Student: The binder covers a helical face rich in aromatic side chains, along with neighbouring strands and a loop, on a DprA winged helix domain-containing protein from Nitrospira.

The target sequence is: MEHHIAADKILDAVNAHPGCALDELILSMPELTWFEVFHEVDRLGRAGRLKLSQSGLGLTTRLRSQ

The starting antibody Fv is: VH: QVQLKQSGPGLVQPGGSLSITCTVSGFSVTNYAYHWVRQSPGKGLEWLGVIAFGGLFHYNTPFTSRLSINKDNSKSQVFFKMNSLQSNDTAIYYCARAGGVVSFLMAYWGQGTLVTVSA VL: DIQMTQSPVILSVSPGERVSFSCRASQSVDDDLHWYQQRTNGSPRLLIKYVSQLESGIPSRFSGSGSGTDFTLSINSVESEDIADYYCQQTQNRDKTFGAGTKLELK

Folding the sequences together gives this model.
């Protein structure tokens, strides 16, 4: 899948469900491989478009836009 | 400081199996990705595979039939197993930890384990 | 998979000289290009990430540039501690690949 299409889908999903868990995001997007999700989440995080936070001694990772 | 210490055997007979344990200390976060890379004179650095958040994994295509990577988050250990070794599998094997949960960058490296496959 | 080609095989320079290392990818890797340093008997060390970002603790004499398929690592004034092998790596796709490396030696 084209990178910009995958990034847009990820942003739309996170905007619809702020604070969603990373594993929930992966499961919600069966058209993307987990590699594609990680690659684009990392890119969006580096661009300041997503923020990742961890809780439960690092067992839960959640995503918020902006 | 994050430190990775490797174990495992130094000598393997042809057709044998290789097992290496990578133990992580320092600021350990259980959901980071862990990569395995080997280095040999004939092929240089070769990426072998990764185990990531939630046990997600991918093995480099030539190794999929004989490679297994697992981890135990409670012990901060990553396990590498490769089967059916031959002489061209002689190399230094490294574990490496990613810099972030979704990162594929190899920010922290173990000391390497020299593995020799006898002729 | 994506082939990474590094040139030259060996760079021989005097201390204080500027040096550049070339890395070319067989297809676009966007900005997913990274550089590692490996000293004799040492493990690889992440040096530069995403083309041009220095990893924490890396001296400012190191820099990176390029895009797409053509990338350069530079040291603006070589020091004796910089004697090492240098590898580029792409992480654009699932099967990560390294270049064959360039050895830096002092004259």
């Amino acid at each position: 899948m084209e990178h910009h299409i995958a990034a847009d889908k990820i942003l739309d999903a996170v905007n619809a469900h702020p604070g969603c868990a990373l594993d929930e995001l992966i499961l919600s997007m069966p058209e993307l491989t987990w590699f594609e999700v990680f690659h684009e989440v990392d890119r969006l995080g580096r661009a300041g478009r997503l923020k990742l936070s961890q809780s439960g001694l690092g067992l839960t990772t959640r995503l918020r836009s902006q | 400081q994050v430190q990775l210490k490797q174990s495992g055997p130094g000598l393997v007979q042809p057709g044998g199996s290789l097992s290496i344990t990578c133990t992580v200390s320092g600021f350990s976060v259980t959901n980071y990705a862990y990569h395995w890379v080997r280095q040999s004179p004939g092929k240089g650095l070769e990426w072998l595979g990764v185990i990531a958040f939630g046990g997600l994994f991918h093995y480099n295509t030539p190794f999929t039939s004989r490679l297994s990577i697992n981890k135990d988050n409670s012990k901060s250990q990553v396990f590498f197993k490769m089967n059916s070794l031959q002489s061209n599998d002689t190399a230094i094997y490294y574990c490496a930890r990613a810099g972030g949960v979704v990162s594929f960058l190899m920010a922290y490296w173990g000391q390497g384990t020299l593995v020799t496959v006898s002729a | 998979d994506i082939q990474m080609t590094q040139s030259p095989v060996i760079l021989s320079v005097s201390p204080g000289e500027r040096v550049s290392f070339s890395c070319r990818a067989s297809q676009s890797v966007d900005d997913d290009l990274h550089w590692y340093q490996q000293r004799t008997n040492g493990s690889p060390r992440l040096l530069i990430k995403y083309v041009s970002q220095l990893e924490s603790g890396i001296p400012s004499r190191f820099s990176g540039s390029g895009s797409g398929t053509d990338f350069t690592l530079s040291i603006n004034s070589v020091e004796s501690e910089d004697i090492a092998d240098y590898y580029c790596q792409q992480t654009q796709n699932r099967d990560k690949t390294f270049g064959a490396g360039t050895k830096l030696e002092l004259k």

Tutor: All structures and binding outcomes here are computational estimates, not measurements. Numbering is sequential along each chain. H: and L: mark the binder's heavy and light chains, and target residues have no prefix. Each variant is compared with the reference, the best design so far.

Student: Is V to L at position H:29 predicted to improve on the start?

Tutor: Yes, and it becomes the reference. In CDR-H1, valine has no stable contact, whereas leucine rests against L57 and L59. Its longer hydrophobic reach seems to outweigh the loss of H:N31's side-chain hydrogen bond to the G58 backbone.

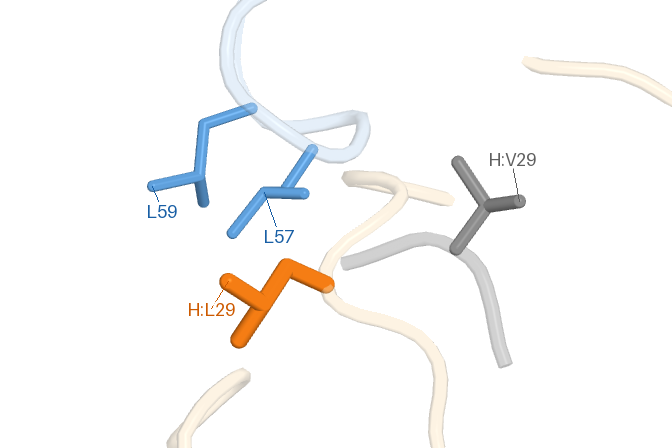
V to L at H:29 beside L57 and L59, with the old side chain overlaid in gray, the new in orange and target residues in blue. Each close-up shows one of several predicted models, with close polar atoms joined by dashes; the text counts only contacts that most of the models share.

Student: Is N to A at position H:31 an improvement?

Tutor: No, a predicted step backward. The remaining backbone-to-backbone hydrogen bond between H:N31 and G58 disappears, and H:L29 leaves L57. Asparagine may help position this loop.

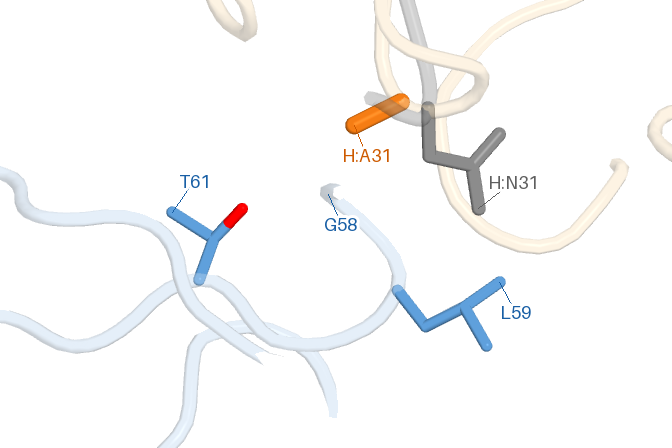
N to A at H:31, with G58, L59 and T61.

Student: Do H to Y at position H:58, D to F at L:31 and D to Y at L:32 together keep, gain or lose binding?

Tutor: They are expected to lose a great deal. The variant cannot be placed reliably, so its contacts are unknown. Removing the CDR-L1 hydrogen bond from L:D32 to H39 may contribute, as may the added bulk.

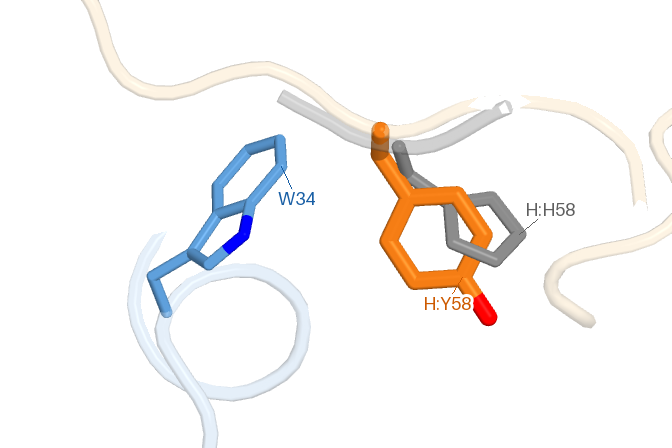
H to Y at H:58 near W34, overlaid on the reference pose.

Student: With F to E at position H:53, L to H at H:56 and V to T at H:102, does the binder still hold on as well?

Tutor: Yes, and the prediction is even better, making this the reference. In CDR-H2, H:53 leaves L22, D23 and F38 to lie against T60 and T61, hydrogen bonding to T61's side chain and backbone. H:H56 keeps leucine's contacts with W34 and F38, adding I26 and a hydrogen bond to D23. In CDR-H3, H:T102 retains F38, V41 and D42 but gives up L22 and L52. Well-placed polar groups plausibly repay the lost packing, though no mutation can take individual credit.

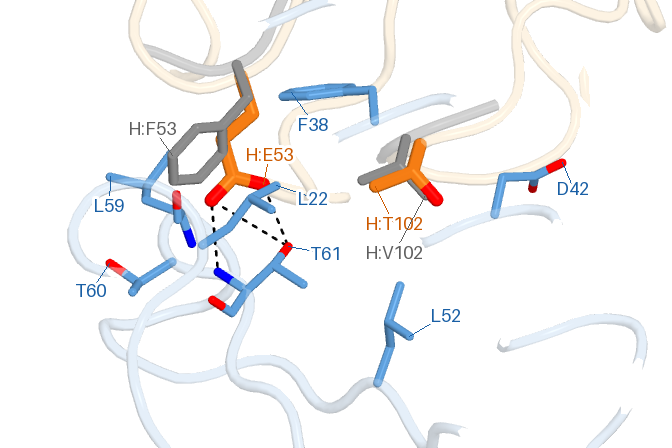
F to E at H:53 and V to T at H:102, with F38, D42, T60 and T61.

Student: Are N to T at position H:31, Q to E at L:92 and R to S at L:94 predicted to improve things?

Tutor: No, they are a step backward. H:T31 hydrogen bonds to Q54 and L:E92 to the target's H3, while L:S94 still meets F35. However, H:L29 loses L57 and L59, and H:E53 loses T60, which may cost more than the new bonds supply.

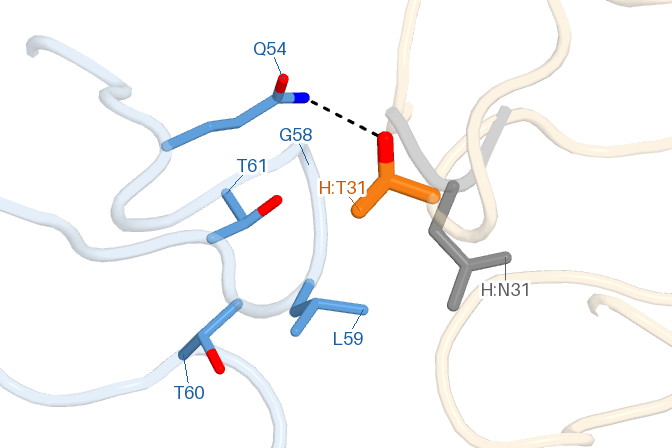
N to T at H:31, with Q54, G58 and L59.

Student: Is H to D at position H:58 an improvement?

Tutor: No, it's computed to be on par, so the reference stays. Histidine grazes W34 and aspartate sits more fully against it, without evident benefit.

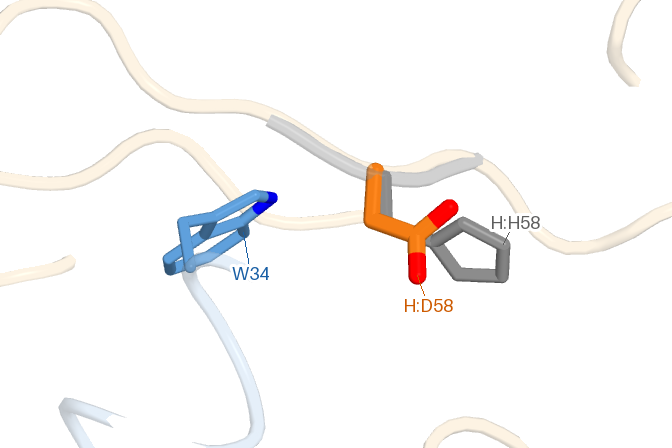
H to D at H:58 beside W34.

Student: What is expected from L to I at position H:29, N to G at H:31 and T to G at H:102?

Tutor: A large predicted loss of binding. Isoleucine fails to keep leucine's hold on L57 and L59, and H:G102 has no side chain to fit against F38, V41 and D42. The glycines may also loosen their loops, but these effects cannot be separated.

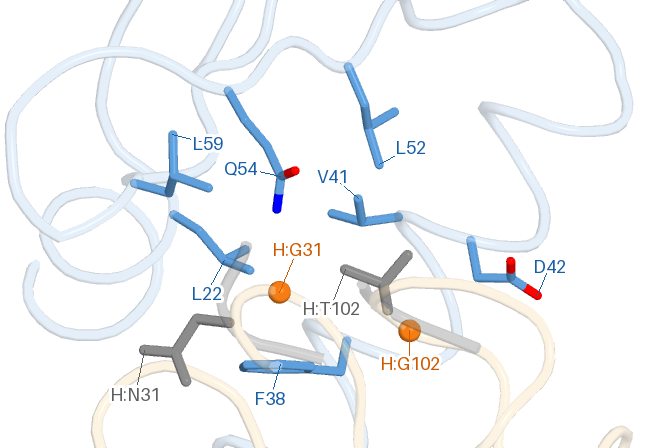
T to G at H:102 and N to G at H:31, with F38, V41, D42 and Q54.

Student: Does a variant with N to T at position H:31, H to R at H:56 and F to Y at H:57 hold on as well?

Tutor: No, less well in the model. Arginine forms a salt bridge with D23 but lacks histidine's contact with F38, and either ring at H:57 only skims W34. The packing of H:L29 goes again, as does H:E53's contact with T60.

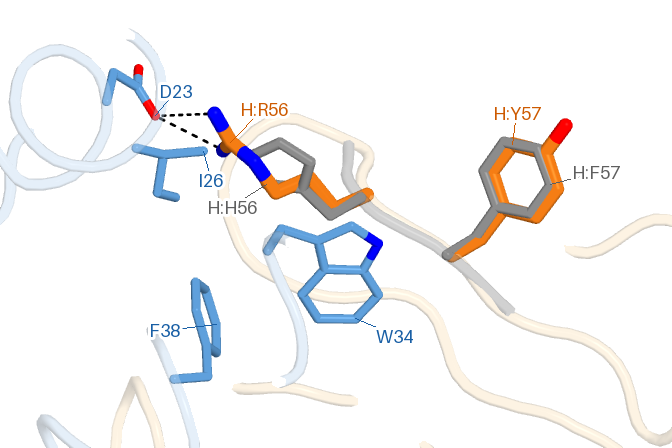
H to R at H:56 and F to Y at H:57, with D23, I26, W34 and F38.

Student: Is N to T at position H:31 alone predicted to be an improvement?

Tutor: No, a step backward. Both residues touch the target only lightly. Yet although H:V101 gains T61, H:L29 loses L57 and L59, and H:E53 loses T60. This mutation alone thus reproduces the losses seen in the combinations containing it, perhaps because branching near the backbone shifts the loop.

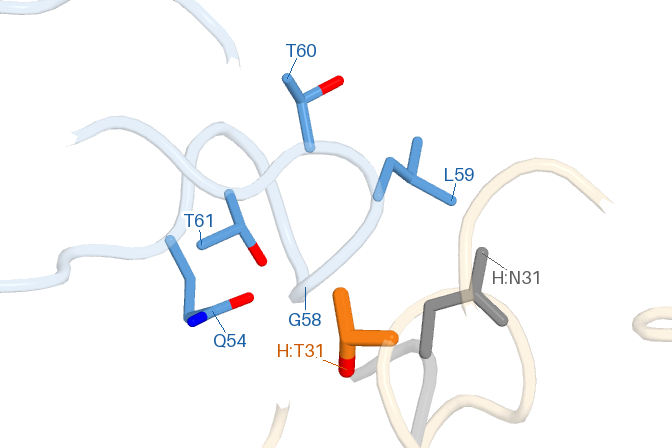
N to T at H:31, with Q54, G58, L59, T60 and T61.

Student: Is G to L at position H:54 better than the reference?

Tutor: No, it's predicted to be worse. Leucine presses against D23, which glycine hardly reaches, but H:E53 loses T60 and its bond to the T61 backbone, and H:L29 loses L57. Bulk here probably displaces useful neighbours.

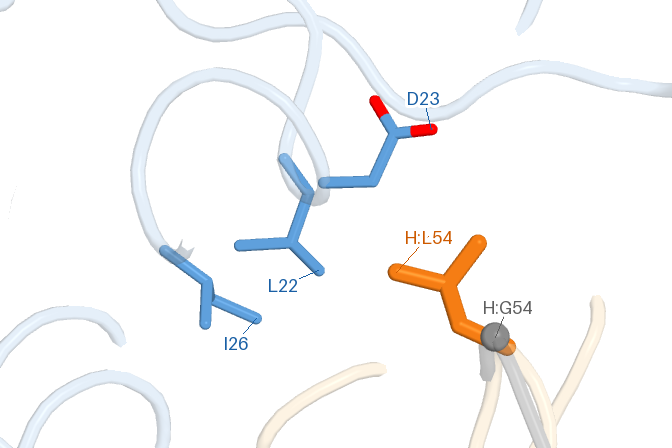
G to L at H:54, with L22, D23 and I26.

Student: Should T to G at position H:30, E to R at H:53 and T to V at H:102 keep, gain or lose binding?

Tutor: They are expected to lose binding. H:R53 makes a salt bridge with D23 and hydrogen bonds to T61 and the L59 backbone, while valine regains L52. But the T61 backbone bond, H:H56's bond to D23 and H:L29's packing all disappear. Arginine may compete with histidine for D23.

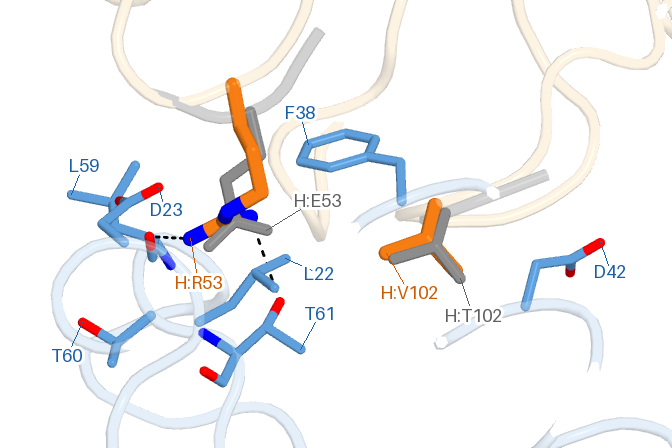
E to R at H:53 and T to V at H:102, with D23, F38, L59 and T61.

Student: With E to R at position H:53, H to L at H:56 and T to V at H:102, is the hold as good?

Tutor: No, the modelled hold is weaker. Arginine again pairs with D23 and misses the T61 backbone. Leucine keeps only W34 among histidine's partners, and L:Y50 loses its hydrogen bond to R46. The salt bridge apparently cannot compensate.

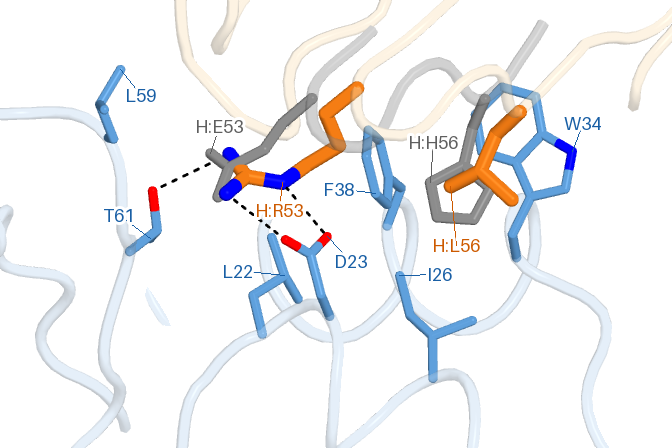
E to R at H:53 and H to L at H:56, with D23, W34, F38 and T61.

Student: Is N to T at position L:93 predicted to beat the reference?

Tutor: No, it is roughly equal and is not kept. Either residue at this CDR-L3 position merely brushes F35.

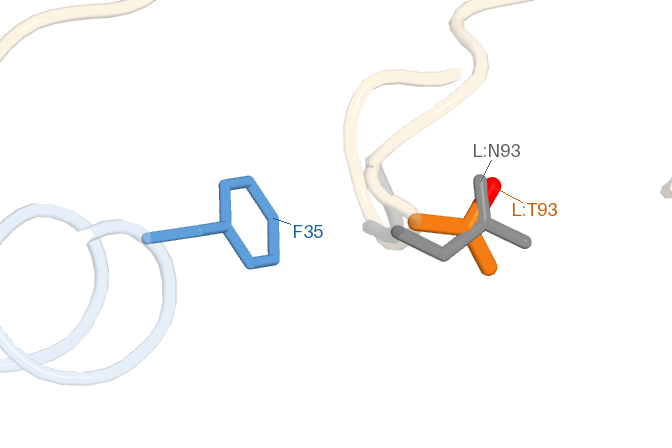
N to T at L:93 beside F35.

Student: Are E to T at position H:53, H to P at H:58 and D to E at L:30 an improvement?

Tutor: No, a large predicted step backward. Threonine meets F38 but seems too short for glutamate's bonds to T61. Proline contacts W34 and might distort CDR-H2, where H:A52 loses W34. H:L29 also loses its packing, while L:E30 preserves the hydrogen bond to the target's H3.

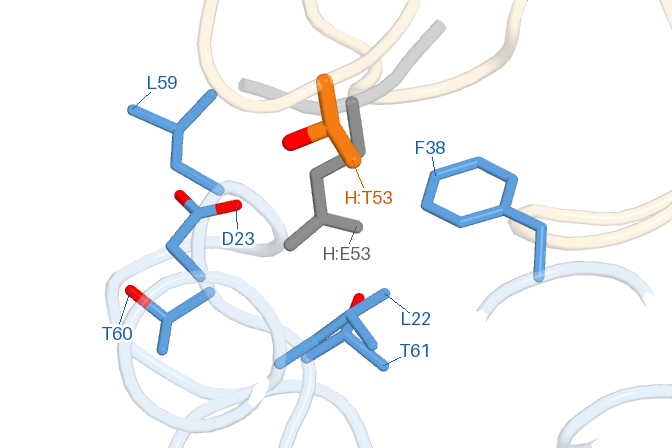
E to T at H:53, with F38, T60 and T61.

Student: Do V to S at position H:101, S to D at H:103 and F to A at H:104 keep, gain or lose binding?

Tutor: A heavy loss is expected, and no trustworthy bound arrangement emerges. Alanine removes the ring that nestles against W34, F35 and F38, and aspartate may be repelled by nearby D42. Either explanation is an inference.

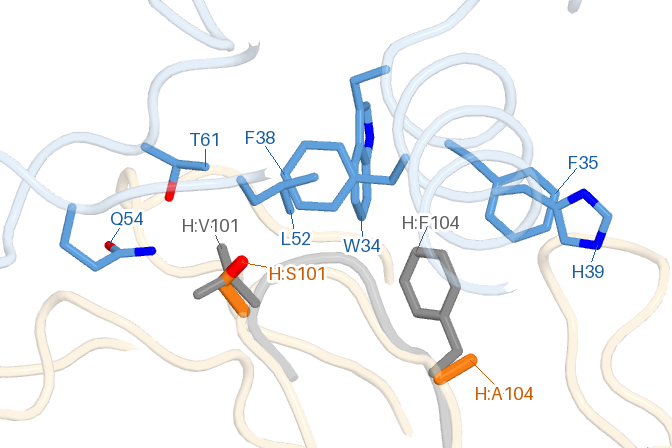
F to A at H:104 and V to S at H:101, overlaid on the reference pose near W34, F35 and F38.

Student: Does the variant with Q to E at position L:92 hold on as well?

Tutor: Yes, just as well by prediction, leaving the reference unchanged. Both side chains make only glancing contact with the target's H3, F35 and H39, so the charge appears to matter little.

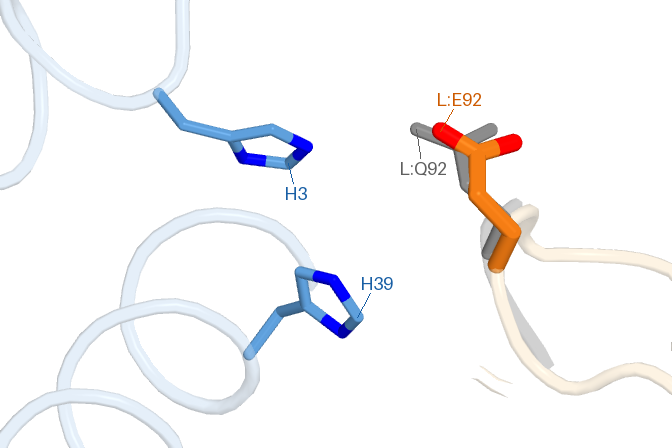
Q to E at L:92, with the target's H3 and H39.

Student: Which design is best overall?

Tutor: The one combining V to L at H:29, F to E at H:53, L to H at H:56 and V to T at H:102. It is predicted to bind far better than the start, with a confidently modelled interface.

Its sequence is: VH: QVQLKQSGPGLVQPGGSLSITCTVSGFSLTNYAYHWVRQSPGKGLEWLGVIAEGGHFHYNTPFTSRLSINKDNSKSQVFFKMNSLQSNDTAIYYCARAGGVTSFLMAYWGQGTLVTVSA VL: DIQMTQSPVILSVSPGERVSFSCRASQSVDDDLHWYQQRTNGSPRLLIKYVSQLESGIPSRFSGSGSGTDFTLSINSVESEDIADYYCQQTQNRDKTFGAGTKLELK

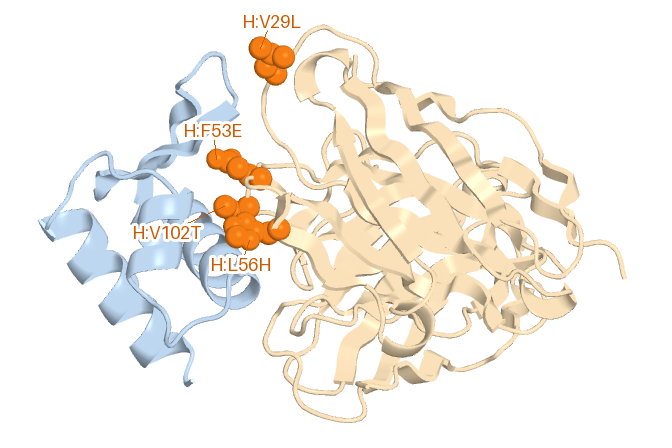
The final complex, with the target pale blue, the binder pale orange and the mutated side chains as orange spheres.

Student: What does this target want from a binder?

Tutor: The predictions favor an aromatic H:F104 against W34, F35 and F38, with H:T102 alongside and leucine at H:29 reaching L57 and L59. Around these, they favor polar partners: glutamate at H:53 for T61, and histidine at H:56, which bonds to D23 while covering I26, W34 and F38. The light chain adds hydrogen bonds from L:D30 to the target's H3, L:D32 to H39, and L:Y50 to D42 and R46.

Aspartate at H:58 and modest changes at L:92 and L:93 look neutral. The predictions argue against replacing H:N31 or adding bulk at H:G54 and, from combined mutations only, against arginine at H:53, stripping CDR-H3 side chains or swapping CDR-L1 aspartates for aromatics. Avoid buying a new contact at the cost of its neighbours' fit.